# Side-chain changes in an antibody Fv against a streptococcal copper chaperone

The target was a copper chaperone from Streptococcus.

Target sequence: MEKTYHIDGLKCQGCADNVTKRFSELKKVNDVKVDLDKKEVRITGNPSKWSLKRALKGTNYELGAEI

Starting Fv, with heavy (HC) and light (LC) chains each numbered sequentially: VH: QVQLVQSGAEVKKPGSSVKVSCKASGGTFYRAQIHWVRQAPGQGLEWMGGINIHSGYIDYNQRFKGRVTITADESTSTAYMELSSLRSEDTAVYYCARYGLTATTRHALYYWGQGTLVTVSS VL: DIVMTQTPLSLSVTPGQPASISCRSSQSLYDSFTGNSLHWYLQKPGQSPQLLIYFASNRASGVPDRFSGSGSGTDFTLKISRVEAEDVGVYYCMQTLKKPYTFGQGTKLEIK

Backbone model:
Amino acid sequence: MEKTYHIDGLKCQGCADNVTKRFSELKKVNDVKVDLDKKEVRITGNPSKWSLKRALKGTNYELGAEI
Amino acid sequence: QVQLVQSGAEVKKPGSSVKVSCKASGGTFYRAQIHWVRQAPGQGLEWMGGINIHSGYIDYNQRFKGRVTITADESTSTAYMELSSLRSEDTAVYYCARYGLTATTRHALYYWGQGTLVTVSS
Amino acid sequence: DIVMTQTPLSLSVTPGQPASISCRSSQSLYDSFTGNSLHWYLQKPGQSPQLLIYFASNRASGVPDRFSGSGSGTDFTLKISRVEAEDVGVYYCMQTLKKPYTFGQGTKLEIK
């Protein structure tokens, strides 16, 4: 399953790397692609939106609407 | 630094199976996705499949239709590729490879193992 | 499956001269989210493949700037501005847009 989300707070490549790392720690995430310019993340697997939001706790990044 | 170290060369008879290992070390950003690519003598490269070691998600090239089994042991950071019902055409060097460490280098096979020669002969 | 076709299959180059290798895919490799999922590899004699260019035009770490990639959609080019003896080997393009991932048949580069 593949879903794309808007994600606020992405300002640089380091942010994209951090988001990728955090989402990749989730067991139900297979793959993560980040579009820094569009501020979007594409995720394959079957994670819940709640688990994705939880993975960003303690950061300035905020998971937004599903696109 | 990222290293992929594969098991040694093997000689097999037609109809048997081979299991090649690939131990990953190094890297600080992601759980490894390990992909398998083979190269017959004097020939090009052929993608066989891949596994996300952490999540266990697996993708296969359907060309191998149930002859290839890819597994992993996360505790040892090792992926395995087993090819069954071997034929002489399966004589090849088998490589493991992994994606790059950053968001921009992911989905490019950036790091490669040394290769494992599998020879299938009577 | 996406078929990747390289031309030429072999080329022989005088040192210091440019070289150009073409890769054509049977369908577009462009995705609006990720761009062009086309990568270039060099396999030197007796070695594993090494990544040169990822996503059509980005040089991998440690790759000299005489290597450049260009193109989009179905047509891609790898250029070497001044071929050196260490550039000998077989060059492959690879697509990672759709599984199964597929390679071109290779272009062998030799020095005259």

All structures and outcomes described here were computed, and none was measured.

## 1. HC Q33M

HC Gln33, in CDR-H1, hydrogen-bonded to the backbone of target Asn30. When Q33M was made, predicted binding stayed about level with the starting design, the first reference. Methionine only grazed target Asn30 and Asp31, and HC Thr102 lost contact with target Asp17. The hydrogen bond therefore seemed dispensable. The change was not kept.

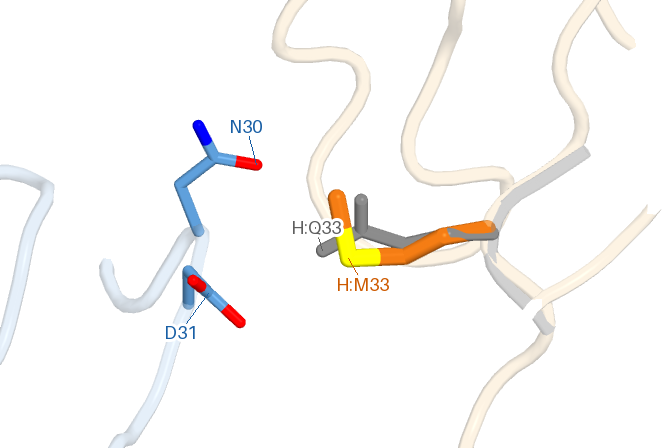
HC Q33M beside target Asn30 and Asp31, with the old side chain gray, the new one orange and target residues blue. These views use one predicted model apiece and draw its polar contacts as dashes; the description keeps to bonds found in a majority of the models.

## 2. HC R31Y and H54W

HC Arg31 formed a salt bridge with target Glu25, while HC His54, in CDR-H2, packed against and hydrogen-bonded to target Glu25 and Lys27. Carrying R31Y and H54W, the binder was predicted to bind far worse than the reference, which stood. No reliable pose emerged. Tryptophan may have been too bulky for the histidine site, but neither change was tested alone.

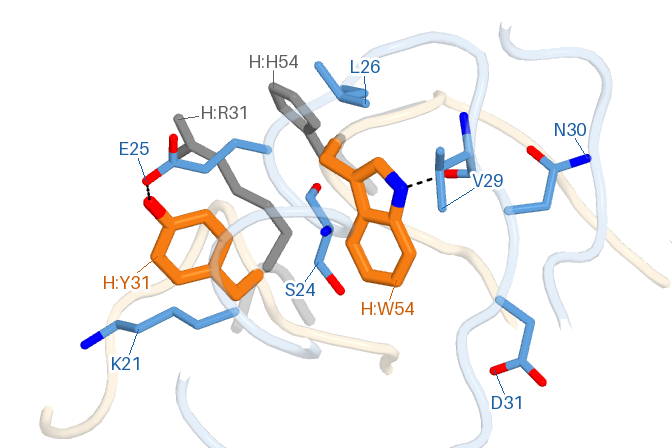
HC H54W and R31Y with target Lys21, Ser24, Glu25, Leu26 and nearby residues.

## 3. HC Y57V

HC Tyr57, in CDR-H2, lay against target Lys28, Val29, Asn30 and Gly45 and hydrogen-bonded to the target backbone at Asn46. For variant Y57V, computed affinity was far lower than for the reference, and the change was dropped. The complex could not be modelled with confidence. Valine, short and without a hydroxyl, probably could neither cover these target loops nor replace the bond.

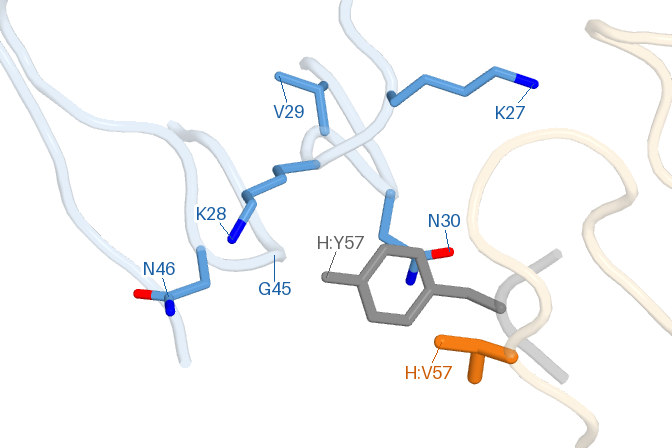
HC Y57V with target Lys27 to Asn30, Gly45 and Asn46.

## 4. HC S55L and R106T

HC Ser55 brushed target Lys27, Val29 and Asn30, while HC Arg106, in CDR-H3, rested on target Thr20 and paired with target Asp31. Following S55L and R106T, the binder was expected to bind much less tightly, and neither was retained. Its placement was uncertain. Crowding by leucine and loss of the salt bridge were both plausible causes.

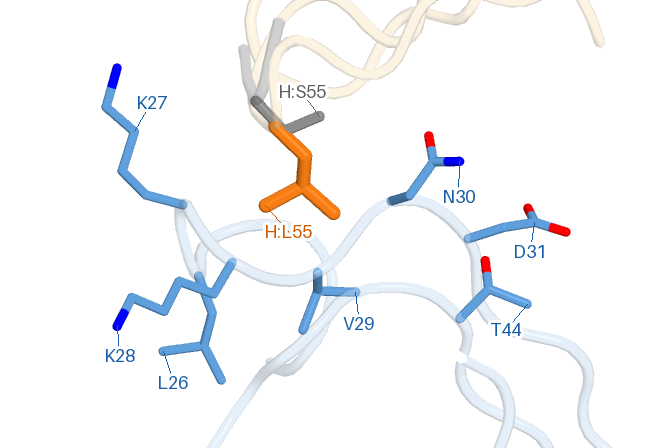
HC S55L, laid onto the earlier pose, with target Leu26 to Asp31 and Thr44.

## 5. HC T28V

HC Thr28, in CDR-H1, had no consistent contact with the target. T28V made little difference to predicted binding and was not adopted. Valine found no steady partner either, as suited a position outside the interface. Elsewhere, LC Phe33 gained contact with target Thr4, and LC Ser32 lost its backbone hydrogen bond to target Lys38.

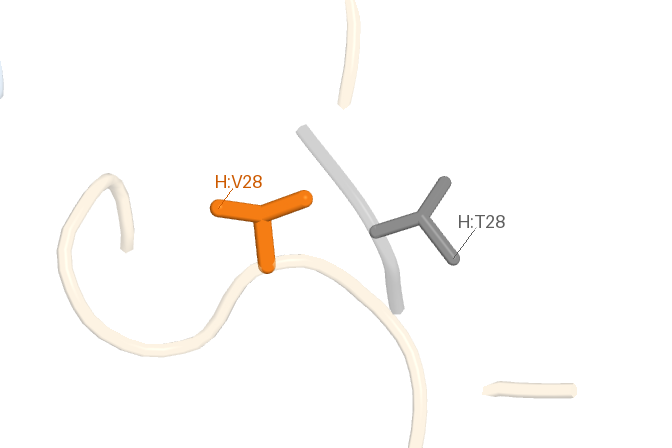
HC T28V, with the old binder laid onto the new pose and no target residue near enough to draw.

## 6. HC Y30F

HC Tyr30 leaned on target Lys21. When Y30F removed its hydroxyl, modelled binding stayed about the same, and the reference was unchanged. Phenylalanine settled against target Thr20 instead. HC Tyr57 gained a hydrogen bond to the target Lys28 backbone, while HC Thr102 and LC Ser32 lost contacts. The hydroxyl apparently contributed little.

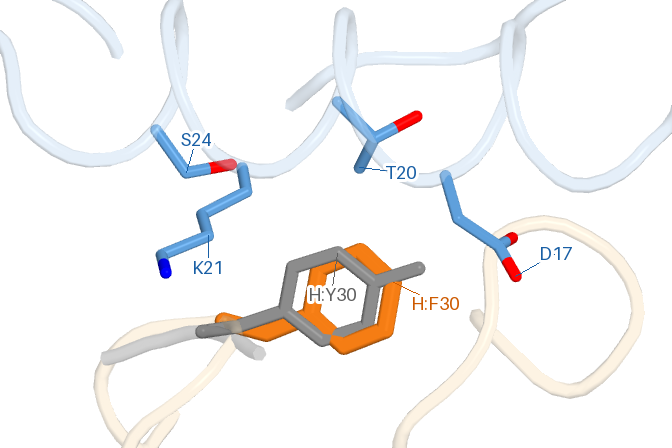
HC Y30F with target Asp17, Thr20, Lys21 and Ser24.

## 7. HC R31Y and D59Y

HC Arg31 paired with target Glu25, whereas HC Asp59, in CDR-H2, had no steady target partner. With R31Y and D59Y, the binder was predicted to bind worse than the reference, and both were discarded.

HC Tyr31 packed against and hydrogen-bonded to target Glu25, and HC Tyr59 skimmed target Asn30. HC His54 left Glu25 for other target backbone groups, and HC Gln33 lost its bond to target Asn30. Either this rearrangement or the missing salt bridge could have been responsible.

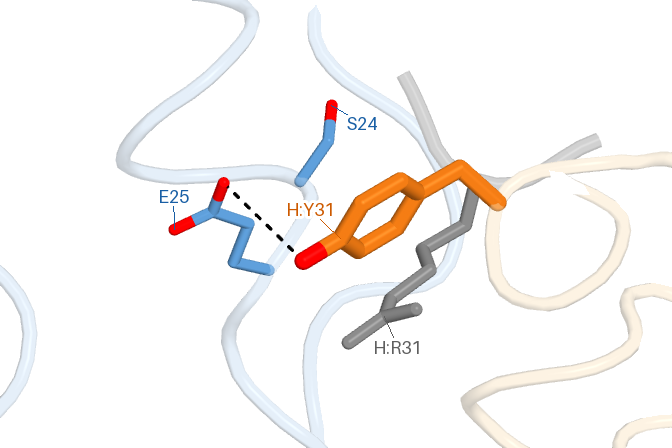
HC R31Y with target Ser24 and Glu25.

## 8. HC A32Y

HC Ala32, in CDR-H1, made no lasting contact with the target. Variant A32Y had a higher predicted affinity and became the reference.

The tyrosine packed against target Glu25 and hydrogen-bonded to it. The HC Arg31 salt bridge to that residue disappeared, as did packing by HC Thr102 and Ala103 on target Asp17 and Ala16. A ring able to both cover and bond to the glutamate seemingly outweighed these losses.

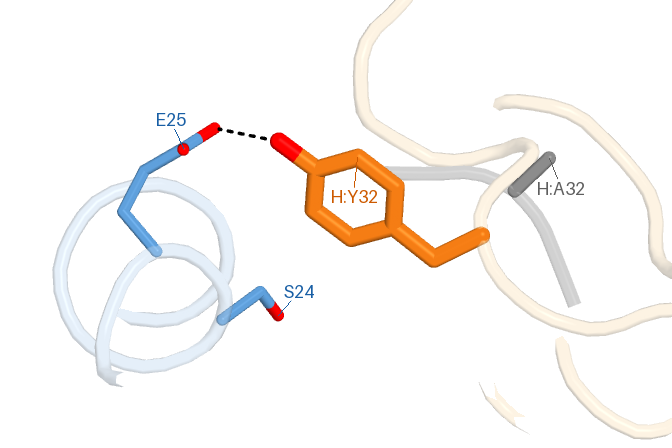
HC A32Y with target Ser24 and Glu25.

## 9. HC F29S and R31A

In the new reference, HC Phe29 touched target Lys21, and HC Arg31 had no stable target contact. Following F29S and R31A, the binder was expected to bind more tightly, and both were carried forward.

HC Ser29 scarcely reached target Glu25, and HC Ala31 engaged nothing steadily, so the contacts did not explain the gain. Smaller neighbours may have let the loop settle around HC Tyr32, but neither change could be credited separately.

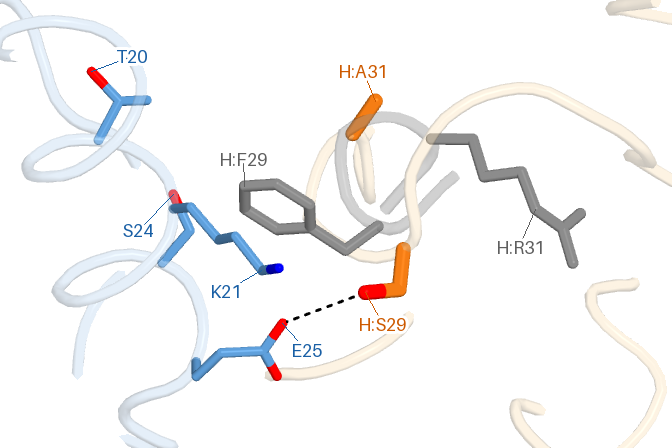
HC F29S and R31A with target Thr20, Lys21, Ser24 and Glu25.

## 10. HC S55M and LC F33Y

HC Ser55 now hydrogen-bonded to the backbone of target Val29. LC Phe33, in CDR-L1, lay across the target strands at Thr4, Lys33 to Asp35 and Glu40 to Arg42. Together, HC S55M and LC F33Y made predicted binding far worse and were rejected. No dependable pose was obtained. Methionine removed a bonding hydroxyl and tyrosine added one to a closely packed ring, and either might have spoiled the fit.

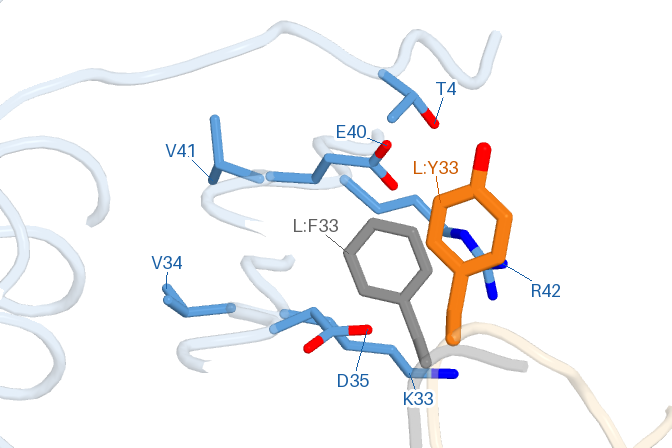
LC F33Y, laid onto the earlier pose, with target Thr4, Lys33 to Asp35 and Glu40 to Arg42.

## 11. HC N52H and LC F33V

HC Asn52, in CDR-H2, hydrogen-bonded to the backbone of target Asn30, and LC Phe33 covered the target strands. When HC N52H and LC F33V were made, computed binding fell sharply, and the reference stood. The binding mode was unresolved. Valine probably covered less of the strands and histidine may have missed the backbone bond, though their effects were not separable.

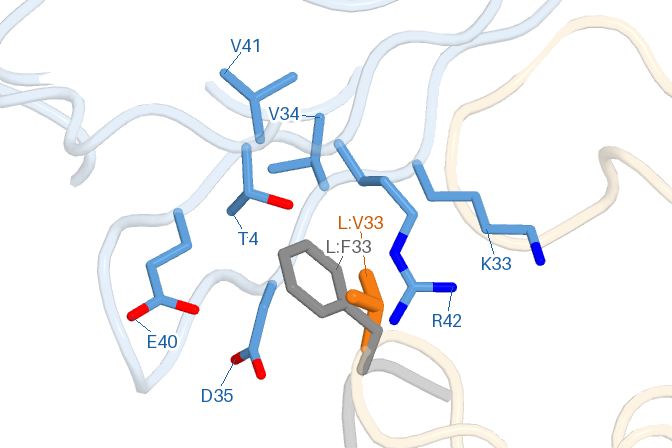
LC F33V with target Thr4, Lys33 to Asp35 and Glu40 to Arg42.

## 12. HC A103Y

HC Ala103, in CDR-H3, touched target Ala16 and bonded through its backbone to target Asp17. Carrying A103Y, the binder was predicted to bind better than the reference and replaced it.

Tyrosine kept those contacts, added packing against target Gln13, Val34 and Leu36, and hydrogen-bonded to the backbones of the last two. HC Arg106 switched its salt bridge from target Asp31 to Asp17, and HC Thr104 eased away from target Gln13. The ring likely filled space between the target's helix and strand, anchored by its hydroxyl.

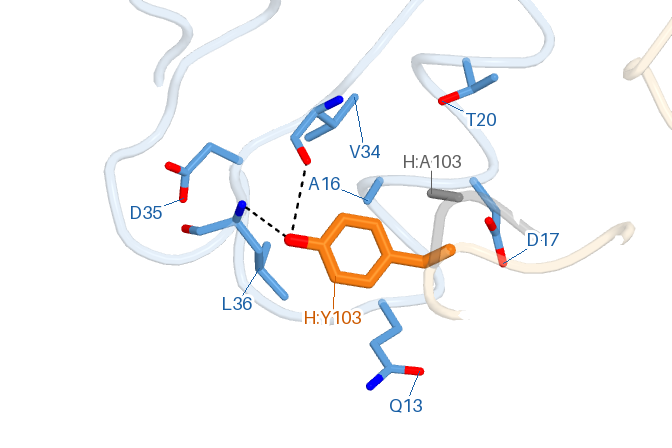
HC A103Y with target Gln13, Ala16, Asp17, Thr20 and Val34 to Leu36.

## 13. HC Y103S and T104L

HC Tyr103 reached from target Gln13 and Ala16 to Val34 and Leu36, while HC Thr104 only brushed target Gln13. The variant with Y103S and T104L had lower modelled affinity and was set aside.

HC Ser103 hydrogen-bonded to target Gln13, Asp17 and Lys33, HC Leu104 packed against target Gln13, and HC Arg106 returned to target Asp31. These contacts apparently could not replace the ring's hold on target Val34 and Leu36, although leucine may have carried its own cost.

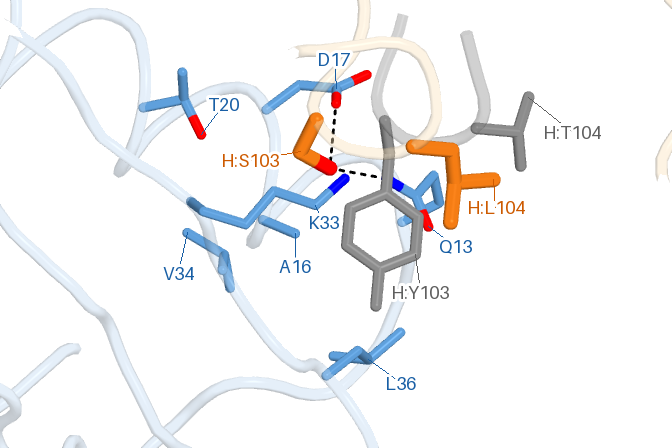
HC Y103S and T104L with target Gln13, Ala16, Asp17, Thr20, Lys33, Val34 and Leu36.

## 14. HC Y32P

HC Tyr32 rested on target Ser24 and Glu25 and hydrogen-bonded to the latter. Following Y32P, the binder was expected to bind less tightly, so tyrosine stayed. Proline merely grazed target Ser24, and HC Tyr103 lost its bonds to the backbones of target Val34 and Leu36. The decline probably reflected the lost hold on target Glu25, perhaps with strain from proline's restricted backbone.

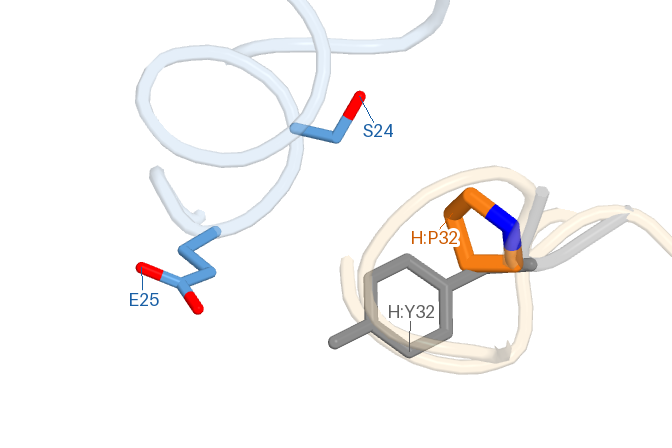
HC Y32P with target Ser24 and Glu25.

## 15. HC Y30W and LC F33Y

HC Tyr30 contacted target Lys21, and LC Phe33 lay on the target strands. HC Y30W with LC F33Y made predicted binding worse, and neither was kept.

HC Trp30 touched target Thr20 and Lys21. LC Tyr33 gained a hydrogen bond to target Glu40 but lost target Thr4, and LC Thr34 left target Lys33. Both designs containing LC F33Y fared poorly, hinting that the hydroxyl was unwelcome, but it was never tested alone.

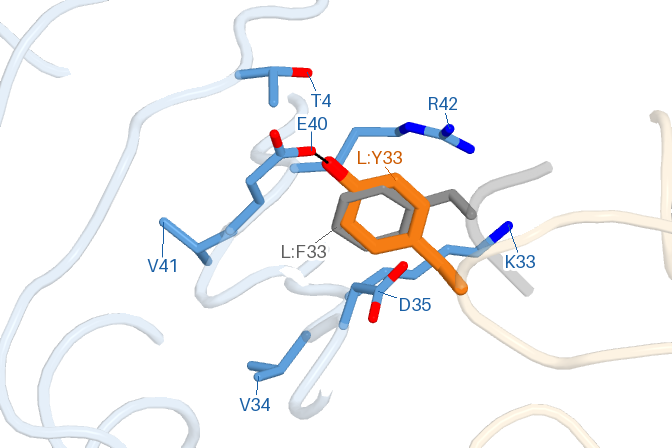
LC F33Y with target Thr4, Lys33 to Asp35 and Glu40 to Arg42.

## 16. HC D59S

HC Asp59 made only glancing contact with target Asn30. When D59S was made, predicted binding stayed about where it was, and the reference was retained. Serine had no steady target contact, suggesting that the charge at this peripheral site mattered little.

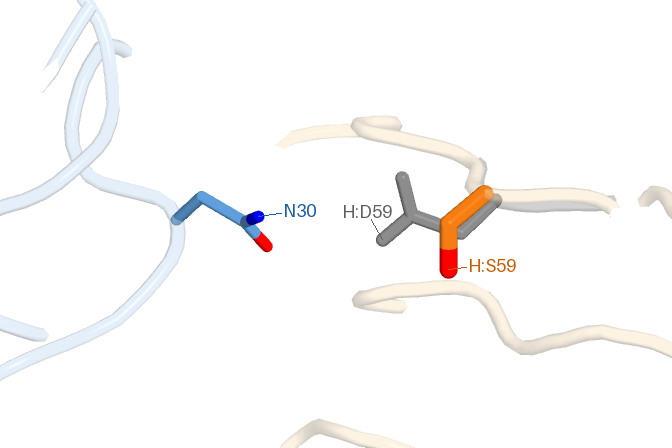
HC D59S with target Asn30.

## The resulting Fv

Design 12 was the best overall. It carried HC F29S, R31A, A32Y and A103Y and was predicted to bind far better than the starting Fv.

Final sequence: VH: QVQLVQSGAEVKKPGSSVKVSCKASGGTSYAYQIHWVRQAPGQGLEWMGGINIHSGYIDYNQRFKGRVTITADESTSTAYMELSSLRSEDTAVYYCARYGLTYTTRHALYYWGQGTLVTVSS VL: DIVMTQTPLSLSVTPGQPASISCRSSQSLYDSFTGNSLHWYLQKPGQSPQLLIYFASNRASGVPDRFSGSGSGTDFTLKISRVEAEDVGVYYCMQTLKKPYTFGQGTKLEIK

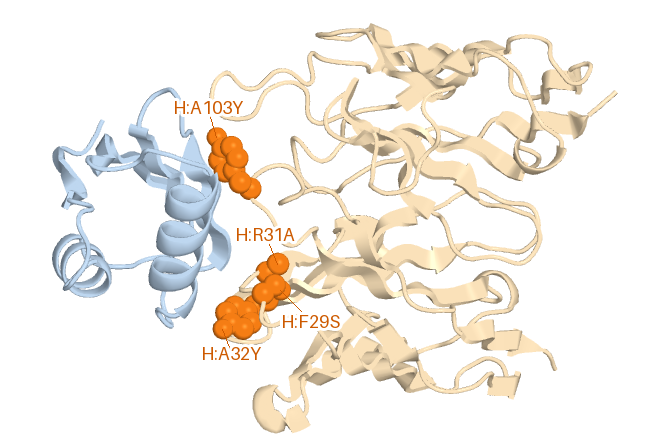
The whole final complex, with the target pale blue, the binder pale orange and side chains differing from the start as orange spheres.

## What the target wanted from a binder

The predictions favored aromatic side chains spread across the target's helix, loops and strands. Tyrosine suited sites where it could both pack and hydrogen-bond: HC 32 at target Glu25, HC 57 over the target loops around Val29 and Gly45, and HC 103 between target Ala16 and Val34. Single changes supported each of these. Phenylalanine appeared preferable at LC 33, and small residues at HC 29 and 31 alongside HC Tyr32, although that evidence came from paired changes.

Around the rings, the favored model kept HC Asn52 and His54 bonded to the target backbone and HC His107 bonded to target Asp31. Salt bridges joined HC Arg106, HC Glu74 and LC Asp31 to target Asp17, Lys27 and Arg42, respectively. The single changes tried at HC 28, 30, 33 and 59 made little difference.

The predictions disfavored replacing the tyrosines at HC 32, 57 and 103 with small residues. Less certainly, they disfavored enlarging HC 52, 54 or 55, removing HC Arg106 or altering LC Phe33. New hydrogen bonds alone did not ensure better predicted binding, and the best-explained gains came where an alanine gave way to a tyrosine that supplied packing as well.